Engineer: The target is ribosomal RNA large subunit methyltransferase H from bacteria, an enzyme that methylates the RNA of the large ribosomal subunit; the chain used here may be only one domain of it. The binder is a nanobody. Both chains are numbered sequentially from their first residue, not by an antibody scheme.
Target sequence: MKFTFLFVDKTHAKIWQATEAEYLERLSHFVKYEIKIIPPIKNKTPHECIRLESKKLIEHLNKSNNYIVILDKSGKTPSSEEMAAKLELWQSQSKNITFVIGGTFGLSKESVQKANFVWSLSNLTFTHEMVRTIMFEQLYRAFTIIKDLPYHY
Starting nanobody: QVQLQESGGGLVQAGGSLRLSCAASGSVLYVLRSGWYRQAPGKQRELLASISYGGRANYADSVKDRFTISRDNAKNTVYLQINSLKPEDTAVYYCNSLLVITNSPGGDYWGQGTQVTVSS

Co-folded model of the target and the binder:
Amino acid sequence: MKFTFLFVDKTHAKIWQATEAEYLERLSHFVKYEIKIIPPIKNKTPHECIRLESKKLIEHLNKSNNYIVILDKSGKTPSSEEMAAKLELWQSQSKNITFVIGGTFGLSKESVQKANFVWSLSNLTFTHEMVRTIMFEQLYRAFTIIKDLPYHY
Amino acid sequence: QVQLQESGGGLVQAGGSLRLSCAASGSVLYVLRSGWYRQAPGKQRELLASISYGGRANYADSVKDRFTISRDNAKNTVYLQINSLKPEDTAVYYCNSLLVITNSPGGDYWGQGTQVTVSS
């Protein structure tokens, strides 16, 4: 099992770089991963940014047979235990997984429809940089549950 | 192409100082945890100091008061200041860093090493 993290833009804020790096370091003990960065669209309306960025995301997704997990508030909101059970099932099926997080303005409905699973962290709206850190922490937490390590209580 | 490159080694008199650098180059997003190691001929490679992305450092007892690890995340570079050098510090010094790389799998990378020679 290998993870591909497909993001629009890199993380710029130093505080989110630091937290992201912490959980990426922890994840490296459980899973091999790579990060793919799509350059953001600049100097356009929010709707044009979404459309053009989503077009590039879809092009990347179409080049792969990976199982597609897209982070979007329209998705299912599994508990930490449910997320661990999903991850364990995917691991048993030898899936390679692409996790997609959109840019500042989010994702098109067309790009979300490419998902095999749409994952909502909550009904709240977060910045895309915060979503990355939370996702990495939740993936780490899921591995600690699978491995019965002292982290999740 | 992703590489770690050490520099700053050389010949120095006992009691002297050197600053070693370990620079990551290529499509590197993050240099995560990093460590400085040394290996004298016929001995095992030993960990001297480690540093997290956020700057939290740990030291081997043998060097704790003489060596200082630091980092500049903007330059993807980790440093080892080595002070009050002794002939026993003569070794090849290596860095090891956990790298996050764009469009390629990351992992642990080693530099080729830099020689430090301390004359008495």
Where on the target does the nanobody sit?

Analyst: It sits on two neighbouring surfaces. One is a helical stretch of the target from Q17 to S28, which mixes small or greasy residues (A18, A21, L24) with acids (E20, E22, E25). The other is a strand running from Y33 to I37, with K10 and T11 in a loop nearby. In the starting model, the binder's CDR1 and CDR2 cover the helix, while CDR3 and L29 of CDR1 meet the strand. Everything here is computed, not measured: both the structures and the effect of each change come from a structure-prediction model and how it rates the interface.

Engineer: The first design combines two CDR1 changes, Y30D and R33V. In the baseline, Y30 lies against Q17, E20 and L24 of the target and hydrogen-bonds to E20, while the backbone of R33 hydrogen-bonds to E25. Is binding increased, decreased or unchanged?

Analyst: Decreased, by a large margin, in the prediction. The baseline stays as it is. The model no longer places the binder reliably, so there are no new contacts to read. D30 would bring a negative charge towards E20, which probably hurts, but the two changes come together and their costs can't be separated.

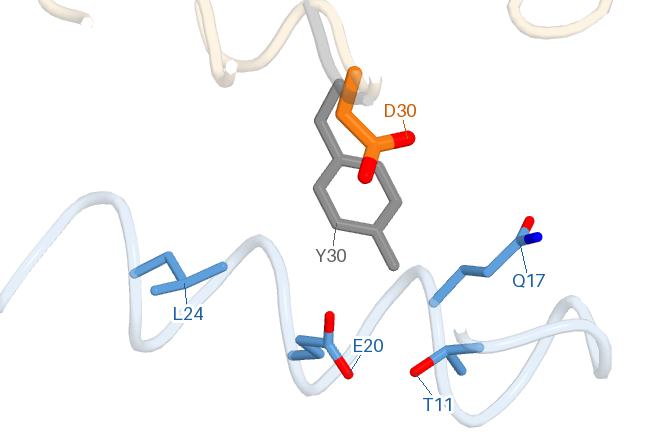
Y30D, with the old side chain in gray, the new one in orange and target residues T11, Q17, E20 and L24 in blue; the variant is laid onto the earlier design's pose. Throughout, dashed lines are the polar contacts of just the one model drawn; a bond that most other predictions lack is treated as absent in the text.

Engineer: Next, L32E in CDR1 with S104R in CDR3. L32 sits against A21, L24 and E25 of the target, and S104 only grazes E34. Does the pair confer improved recognition?

Analyst: No, recognition is predicted to worsen severely, and the baseline is kept. Again the model gives no dependable placement. A plausible reason is that E32 swaps a greasy side chain for a negative one next to the target's own E25. R104 has the opposite charge to E34, yet any help from it doesn't rescue the pair.

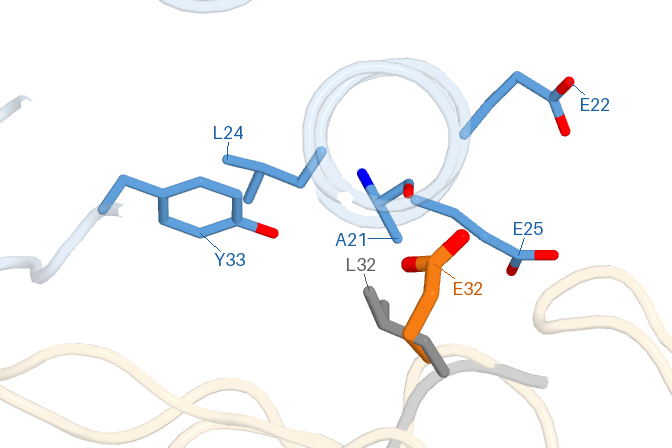
L32E laid onto the earlier design's pose, with target residues A21, E22, L24, E25 and Y33.

Engineer: Then Y30V and L32R together. That alters the tyrosine that touches Q17, E20 and L24 and bonds to E20, along with the leucine against A21, L24 and E25. Is the interaction likely to be reinforced?

Analyst: No, it is likely undermined, and heavily, so the baseline doesn't move. The binding pose is lost from the prediction once more. V30 is smaller and can't make a side-chain hydrogen bond, while R32 puts a charge where a greasy residue was. Either could be costly, and this design doesn't say which matters more.

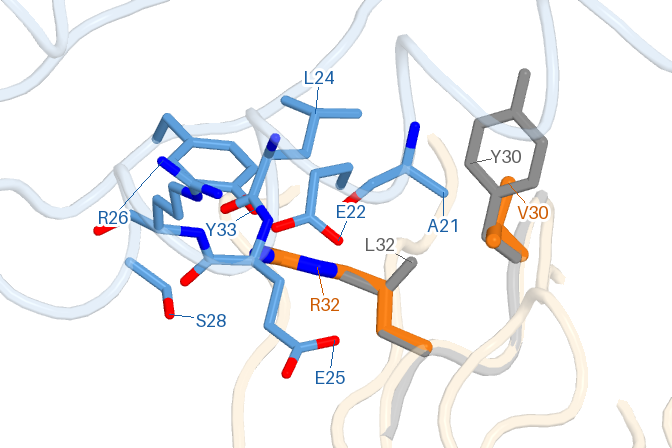
L32R and Y30V laid onto the earlier design's pose, with target residues A21, E22, L24, E25, R26, S28 and Y33.

Engineer: Now a single change in CDR2, G54V. G54 makes no steady contact with the target. How does binding change?

Analyst: It is predicted to increase, plainly, and G54V is carried into the baseline. V54 itself only brushes A18, but R56, also in CDR2, now forms a salt bridge with the target's E22. The likely benefit is a little more greasy surface beside an alanine, together with a pairing of opposite charges nearby.

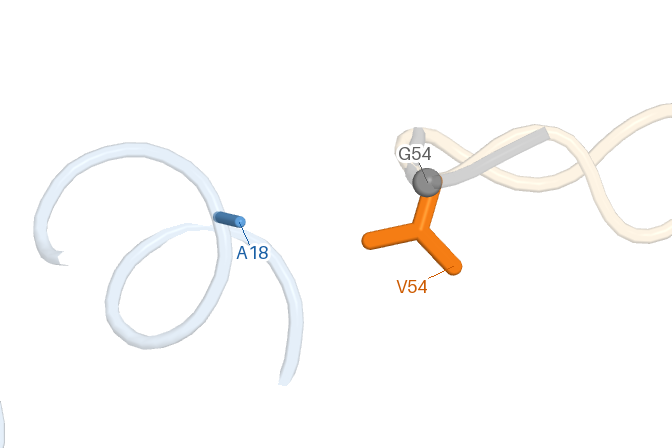
G54V, with target residue A18.

Engineer: Next door is Y53W. Y53 rests on A18 and A21 of the target's helix. Does a larger aromatic residue improve recognition?

Analyst: No, recognition is expected to worsen, so Y53 stays. W53 keeps both alanines and adds Q17, but the salt bridge between R56 and E22 disappears. More contact at one position evidently isn't enough here; the bulkier ring may simply fit less well among its neighbours.

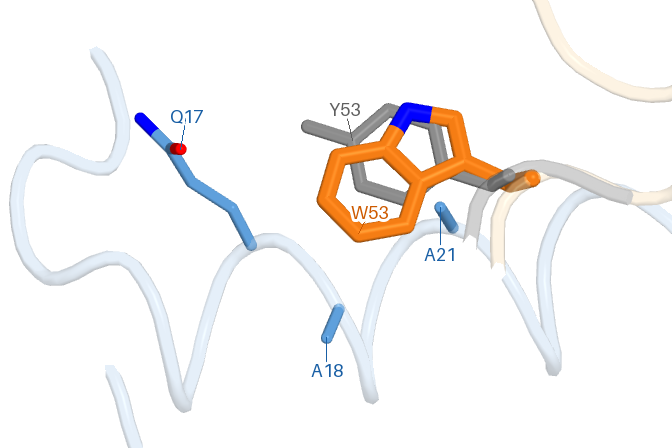
Y53W, with target residues Q17, A18 and A21.

Engineer: Back in CDR1, L32I is a much gentler change than the charged ones. The leucine touches A21, L24 and E25. Is the interaction likely to be reinforced?

Analyst: No, it is likely undermined, though not as drastically as in the charged designs, and L32 is kept. I32 still meets A21 and E25 but loses L24. The two side chains are equally greasy, so the difference probably lies in shape: isoleucine branches closer to the backbone and seems to fill this spot less well.

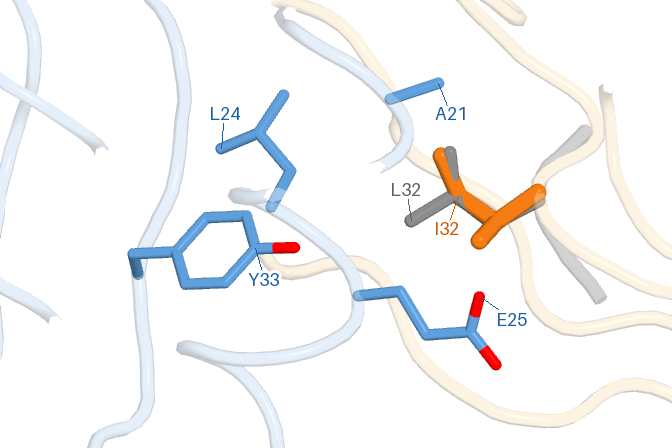
L32I, with target residues A21, L24, E25 and Y33.

Engineer: In CDR3, consider P105R. P105 lightly touches K2, Y33 and E34 of the target. Increased, decreased or unchanged?

Analyst: Decreased, according to the model, and the baseline keeps P105. R105 reaches K2 and K32, both lysines. Bringing a positive side chain up to positive residues is the likely problem, even though E34 is in the area.

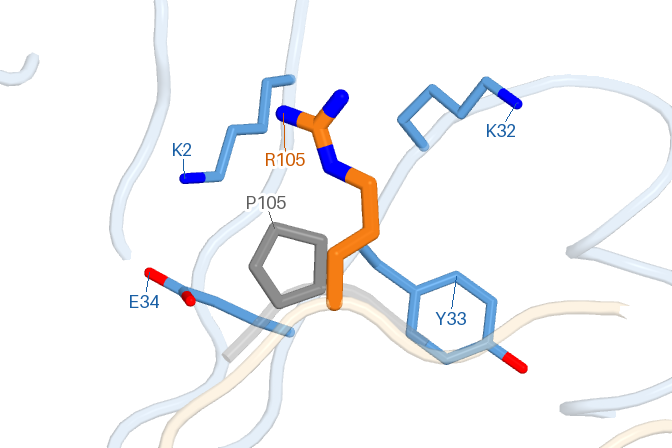
P105R, with target residues K2, K32, Y33 and E34.

Engineer: One position along is G106V. G106 does no more than skim Y33. Does valine improve recognition?

Analyst: Yes, recognition is predicted to improve clearly, and G106V joins the baseline. V106 now lies against Y33, and the two residues also hydrogen-bond backbone to backbone. Valine offers greasy surface to the tyrosine ring where glycine has no side chain at all, which probably accounts for part of the gain.

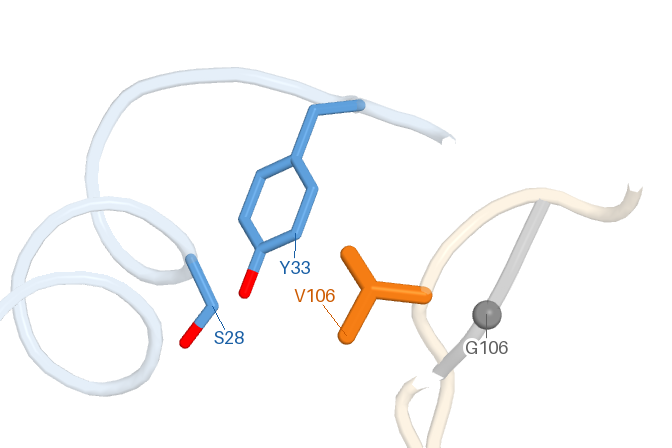
G106V, with target residues S28 and Y33.

Engineer: The next design pairs Y53T with S104R. Y53 rests on A18 and A21, and S104 grazes Y33 and E34. Is the interaction likely to be reinforced?

Analyst: No, it is likely undermined, and both changes are dropped. T53 keeps A21, loses A18, and hydrogen-bonds to E25 through both its backbone and its side chain. R104 still only grazes Y33 and E34. Elsewhere, Y30 gains A21 and V54 gains E22, while L98 lets go of E25. One reading is that the new hydrogen bonds don't make up for the lost aromatic surface, but with two changes that remains tentative.

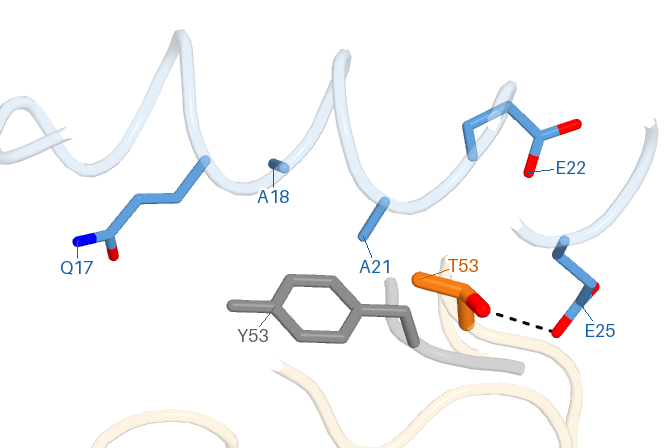
Y53T, with target residues Q17, A18, A21, E22 and E25.

Engineer: N58D is in CDR2, where N58 has no steady contact with the target. How is binding classified?

Analyst: Unchanged, as far as the prediction can tell, so the baseline keeps N58. D58 doesn't touch the target either. The model does show R33 forming a salt bridge with E25, yet that brings no visible benefit, and the contacts don't explain why.

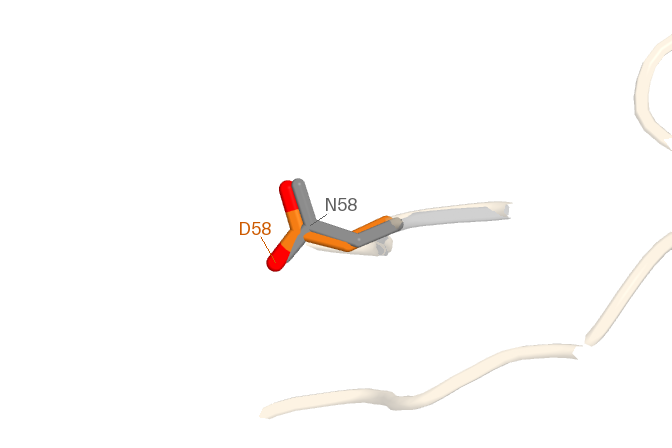
N58D, with no target residue close enough to be drawn.

Engineer: Now Y30K and L32R together, two positive residues facing an acidic helix. They replace the tyrosine on Q17, E20 and L24, with its hydrogen bond to E20, and the leucine on A21, L24 and E25. Does recognition improve?

Analyst: No, recognition is predicted to collapse, and the baseline is unchanged. The model finds no trustworthy pose. On charge alone, K30 should suit E20 and R32 should suit E25, so the result suggests that attraction doesn't replace the greasy and aromatic surface lost. The pair still doesn't show how much each change costs.

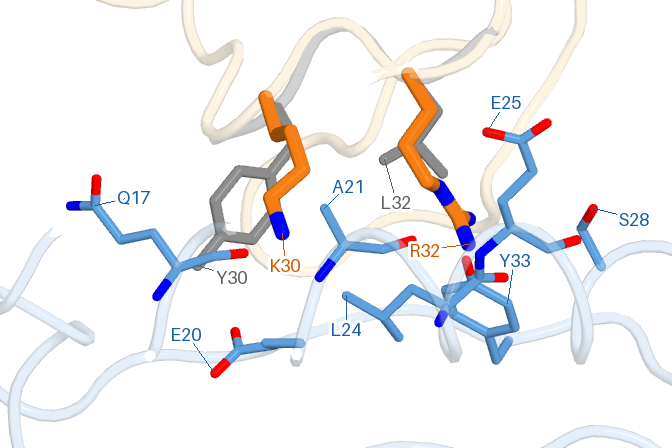
Y30K and L32R laid onto the earlier design's pose, with target residues Q17, E20, A21, L24, E25, S28 and Y33.

Engineer: L29I is milder. L29, in CDR1, sits against I35 on the target's strand. Is the interaction likely to be reinforced?

Analyst: No, it is likely left as is, so L29 remains. I29 holds I35 and also reaches I37, while L98 loses its contact with E25. Exchanging one greasy residue for another of the same size keeps the chemistry the same, which fits the flat result.

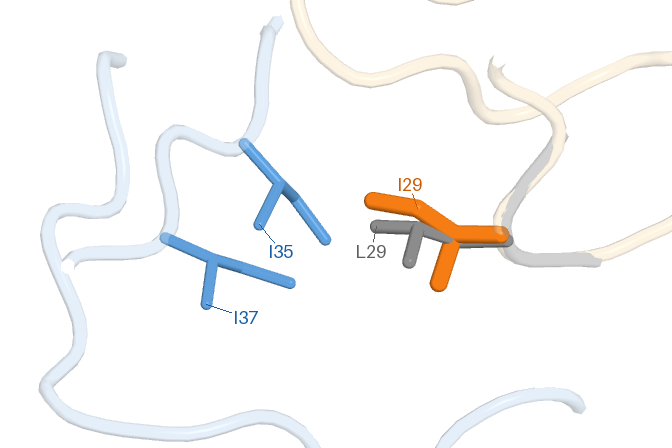
L29I, with target residues I35 and I37.

Engineer: V28I is beside it. V28 makes no steady contact with the target. Increased, decreased or unchanged?

Analyst: Unchanged, in the model's estimate, and V28 stays. I28 also stays clear of the target. With no contact before or after and a very similar side chain, little effect is to be expected.

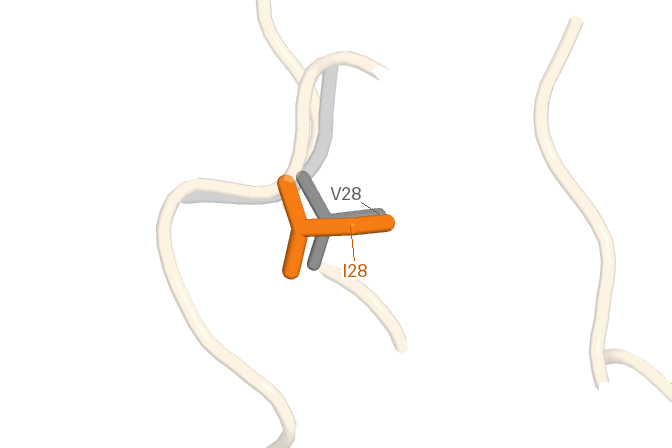
V28I, with no target residue close enough to be drawn.

Engineer: Two CDR3 changes next, S104G and D108R. S104 grazes Y33 and E34; D108 has no steady contact. Does this pair improve recognition?

Analyst: No; recognition is predicted to be unaffected, and neither change is kept. G104 still brushes E34, and R108 stays away from the target. Around them, R33 gains a salt bridge with E25 and P105 gains K32, but N103 loses its backbone hydrogen bonding with I35. Those shifts may offset one another, though the model doesn't settle it.

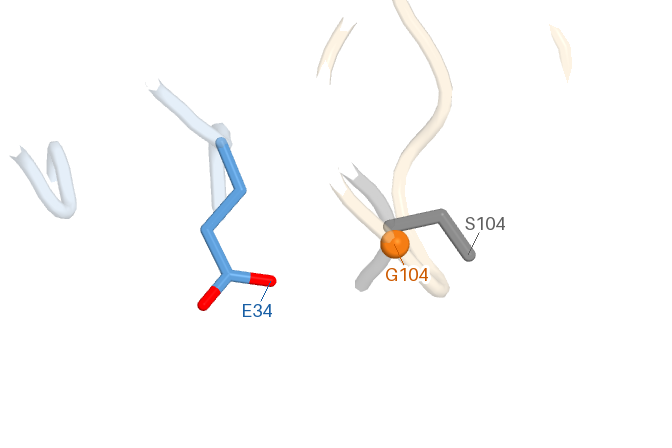
S104G, with target residue E34.

Engineer: Staying in CDR3, T102I and N103S come together. T102 lightly touches I35 and I37, and N103 hydrogen-bonds backbone to backbone with I35. Is the interaction likely to be reinforced?

Analyst: Yes, it is likely reinforced, by a clear step, and both changes enter the baseline. I102 now sits firmly against I37, and S103 keeps the backbone bonding with I35. L29 gains K10, while L98 loses E25. A greasy isoleucine facing a greasy isoleucine is a reasonable explanation, but the changes are never tested apart, so the credit belongs to the pair.

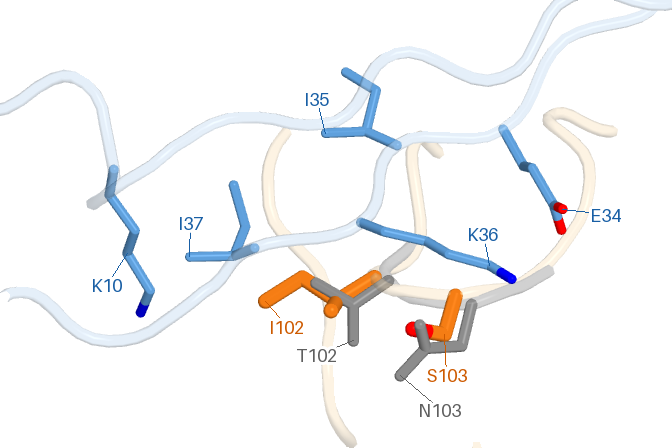
N103S and T102I, with target residues K10, E34, I35, K36 and I37.

Engineer: N58D returns, this time with I101V. N58 has no steady contact, and I101 only skims I35. What happens to binding?

Analyst: It is predicted to be unchanged, so the baseline keeps N58 and I101. D58 remains off the target and V101 skims I35 just as before. Valine is slightly smaller but equally greasy, and at such a light contact that seems to matter little.

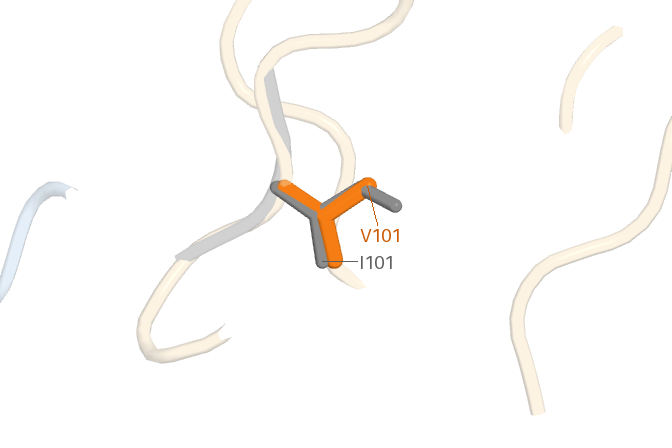
I101V, with no target residue close enough to be drawn.

Engineer: S104G also returns, now alone. S104 grazes Y33 and E34. Does recognition improve?

Analyst: No; recognition is expected to hold steady, and S104 stays. The backbone of G104 hydrogen-bonds to E34 and V100 gains Y33, but the salt bridge between R56 and E22 is lost. The gains and the loss may balance. It also suggests that this salt bridge alone doesn't decide the outcome.

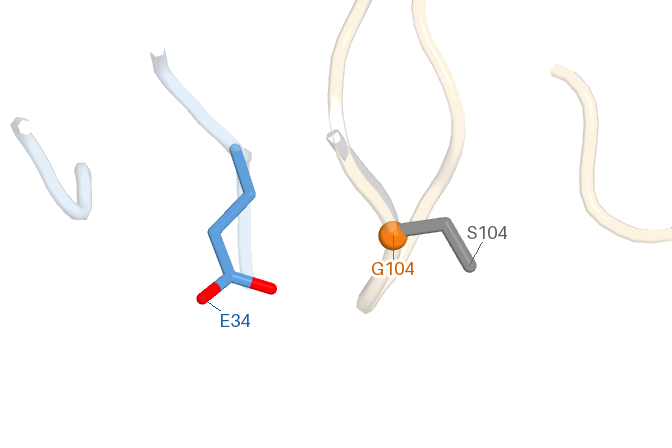
S104G, with target residue E34.

Engineer: Last, V106P revisits the valine that lies against Y33 and shares backbone hydrogen bonding with it. Is the interaction likely to be reinforced?

Analyst: No, it is likely undermined, so V106 stays. P106 still touches Y33, but the backbone bonding is gone. L32 loses L24, V100 loses I35 and I102 loses I37, while L98 regains E25. Proline's ring restricts the backbone and limits its hydrogen bonding, which probably contributes.

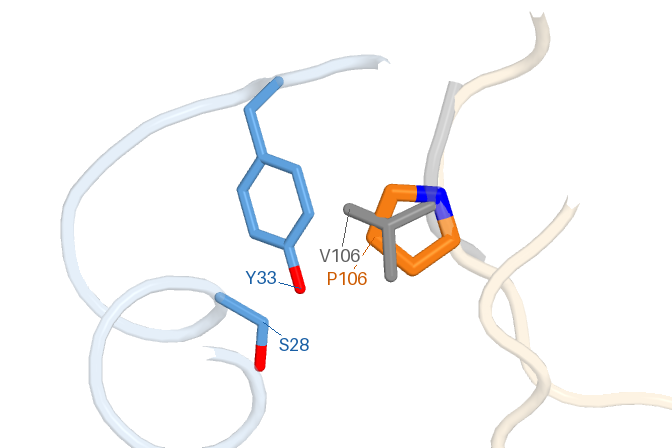
V106P, with target residues S28 and Y33.

Engineer: So which design is best overall?

Analyst: The baseline as it now stands, carrying G54V, T102I, N103S and G106V. It is predicted to bind far better than the starting nanobody, with a confidently modelled interface, though whether it really binds is unknown.
Final nanobody: QVQLQESGGGLVQAGGSLRLSCAASGSVLYVLRSGWYRQAPGKQRELLASISYVGRANYADSVKDRFTISRDNAKNTVYLQINSLKPEDTAVYYCNSLLVIISSPVGDYWGQGTQVTVSS

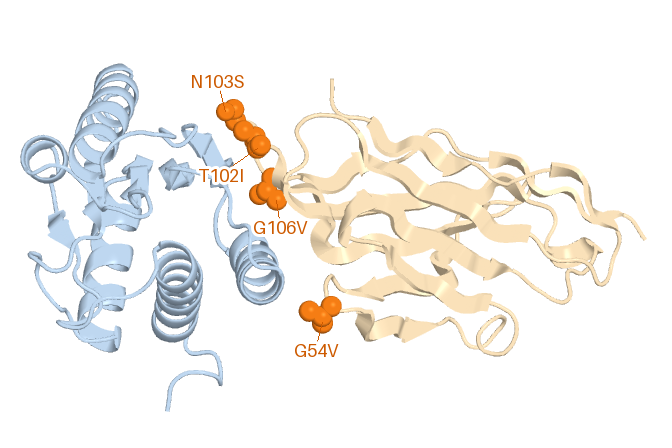
The whole final complex, with the target in pale blue, the binder in pale orange and the side chains that differ from the start as orange spheres.

Engineer: What does this target want from a binder?

Analyst: On the helix, the predictions favor greasy and aromatic side chains over charge. Position 32 favors leucine: isoleucine alone is worse, and every design with a charged residue there fails badly, though always alongside another change. Y30 joins aromatic surface to a hydrogen bond with E20, and every design that replaces it also fails badly, again only in pairs. Y53 suits A18 and A21 better than tryptophan does; threonine also does worse, but only in a pair. V54 is favored over glycine, and R56 can pair with E22, a useful extra more than a requirement.

On the strand, the predictions favor greasy side chains plus backbone hydrogen bonding. V106 outperforms both glycine and proline against Y33. I102 and S103 help as a pair, covering I37 and bonding to I35, while L29 and V100 add greasy contact with I35. L29 tolerates isoleucine.

What to avoid is negative charge facing E20 and E25, positive charge near K2 and K32, and the assumption that opposite charges can stand in for a snug greasy fit. Changes at positions 28 and 58, which don't touch the target, have little predicted effect, and neither does swapping S104 for glycine. The larger predicted gains come from giving greasy side chains to positions that touch the target only lightly or not at all, while leaving Y30, L32 and Y53 alone.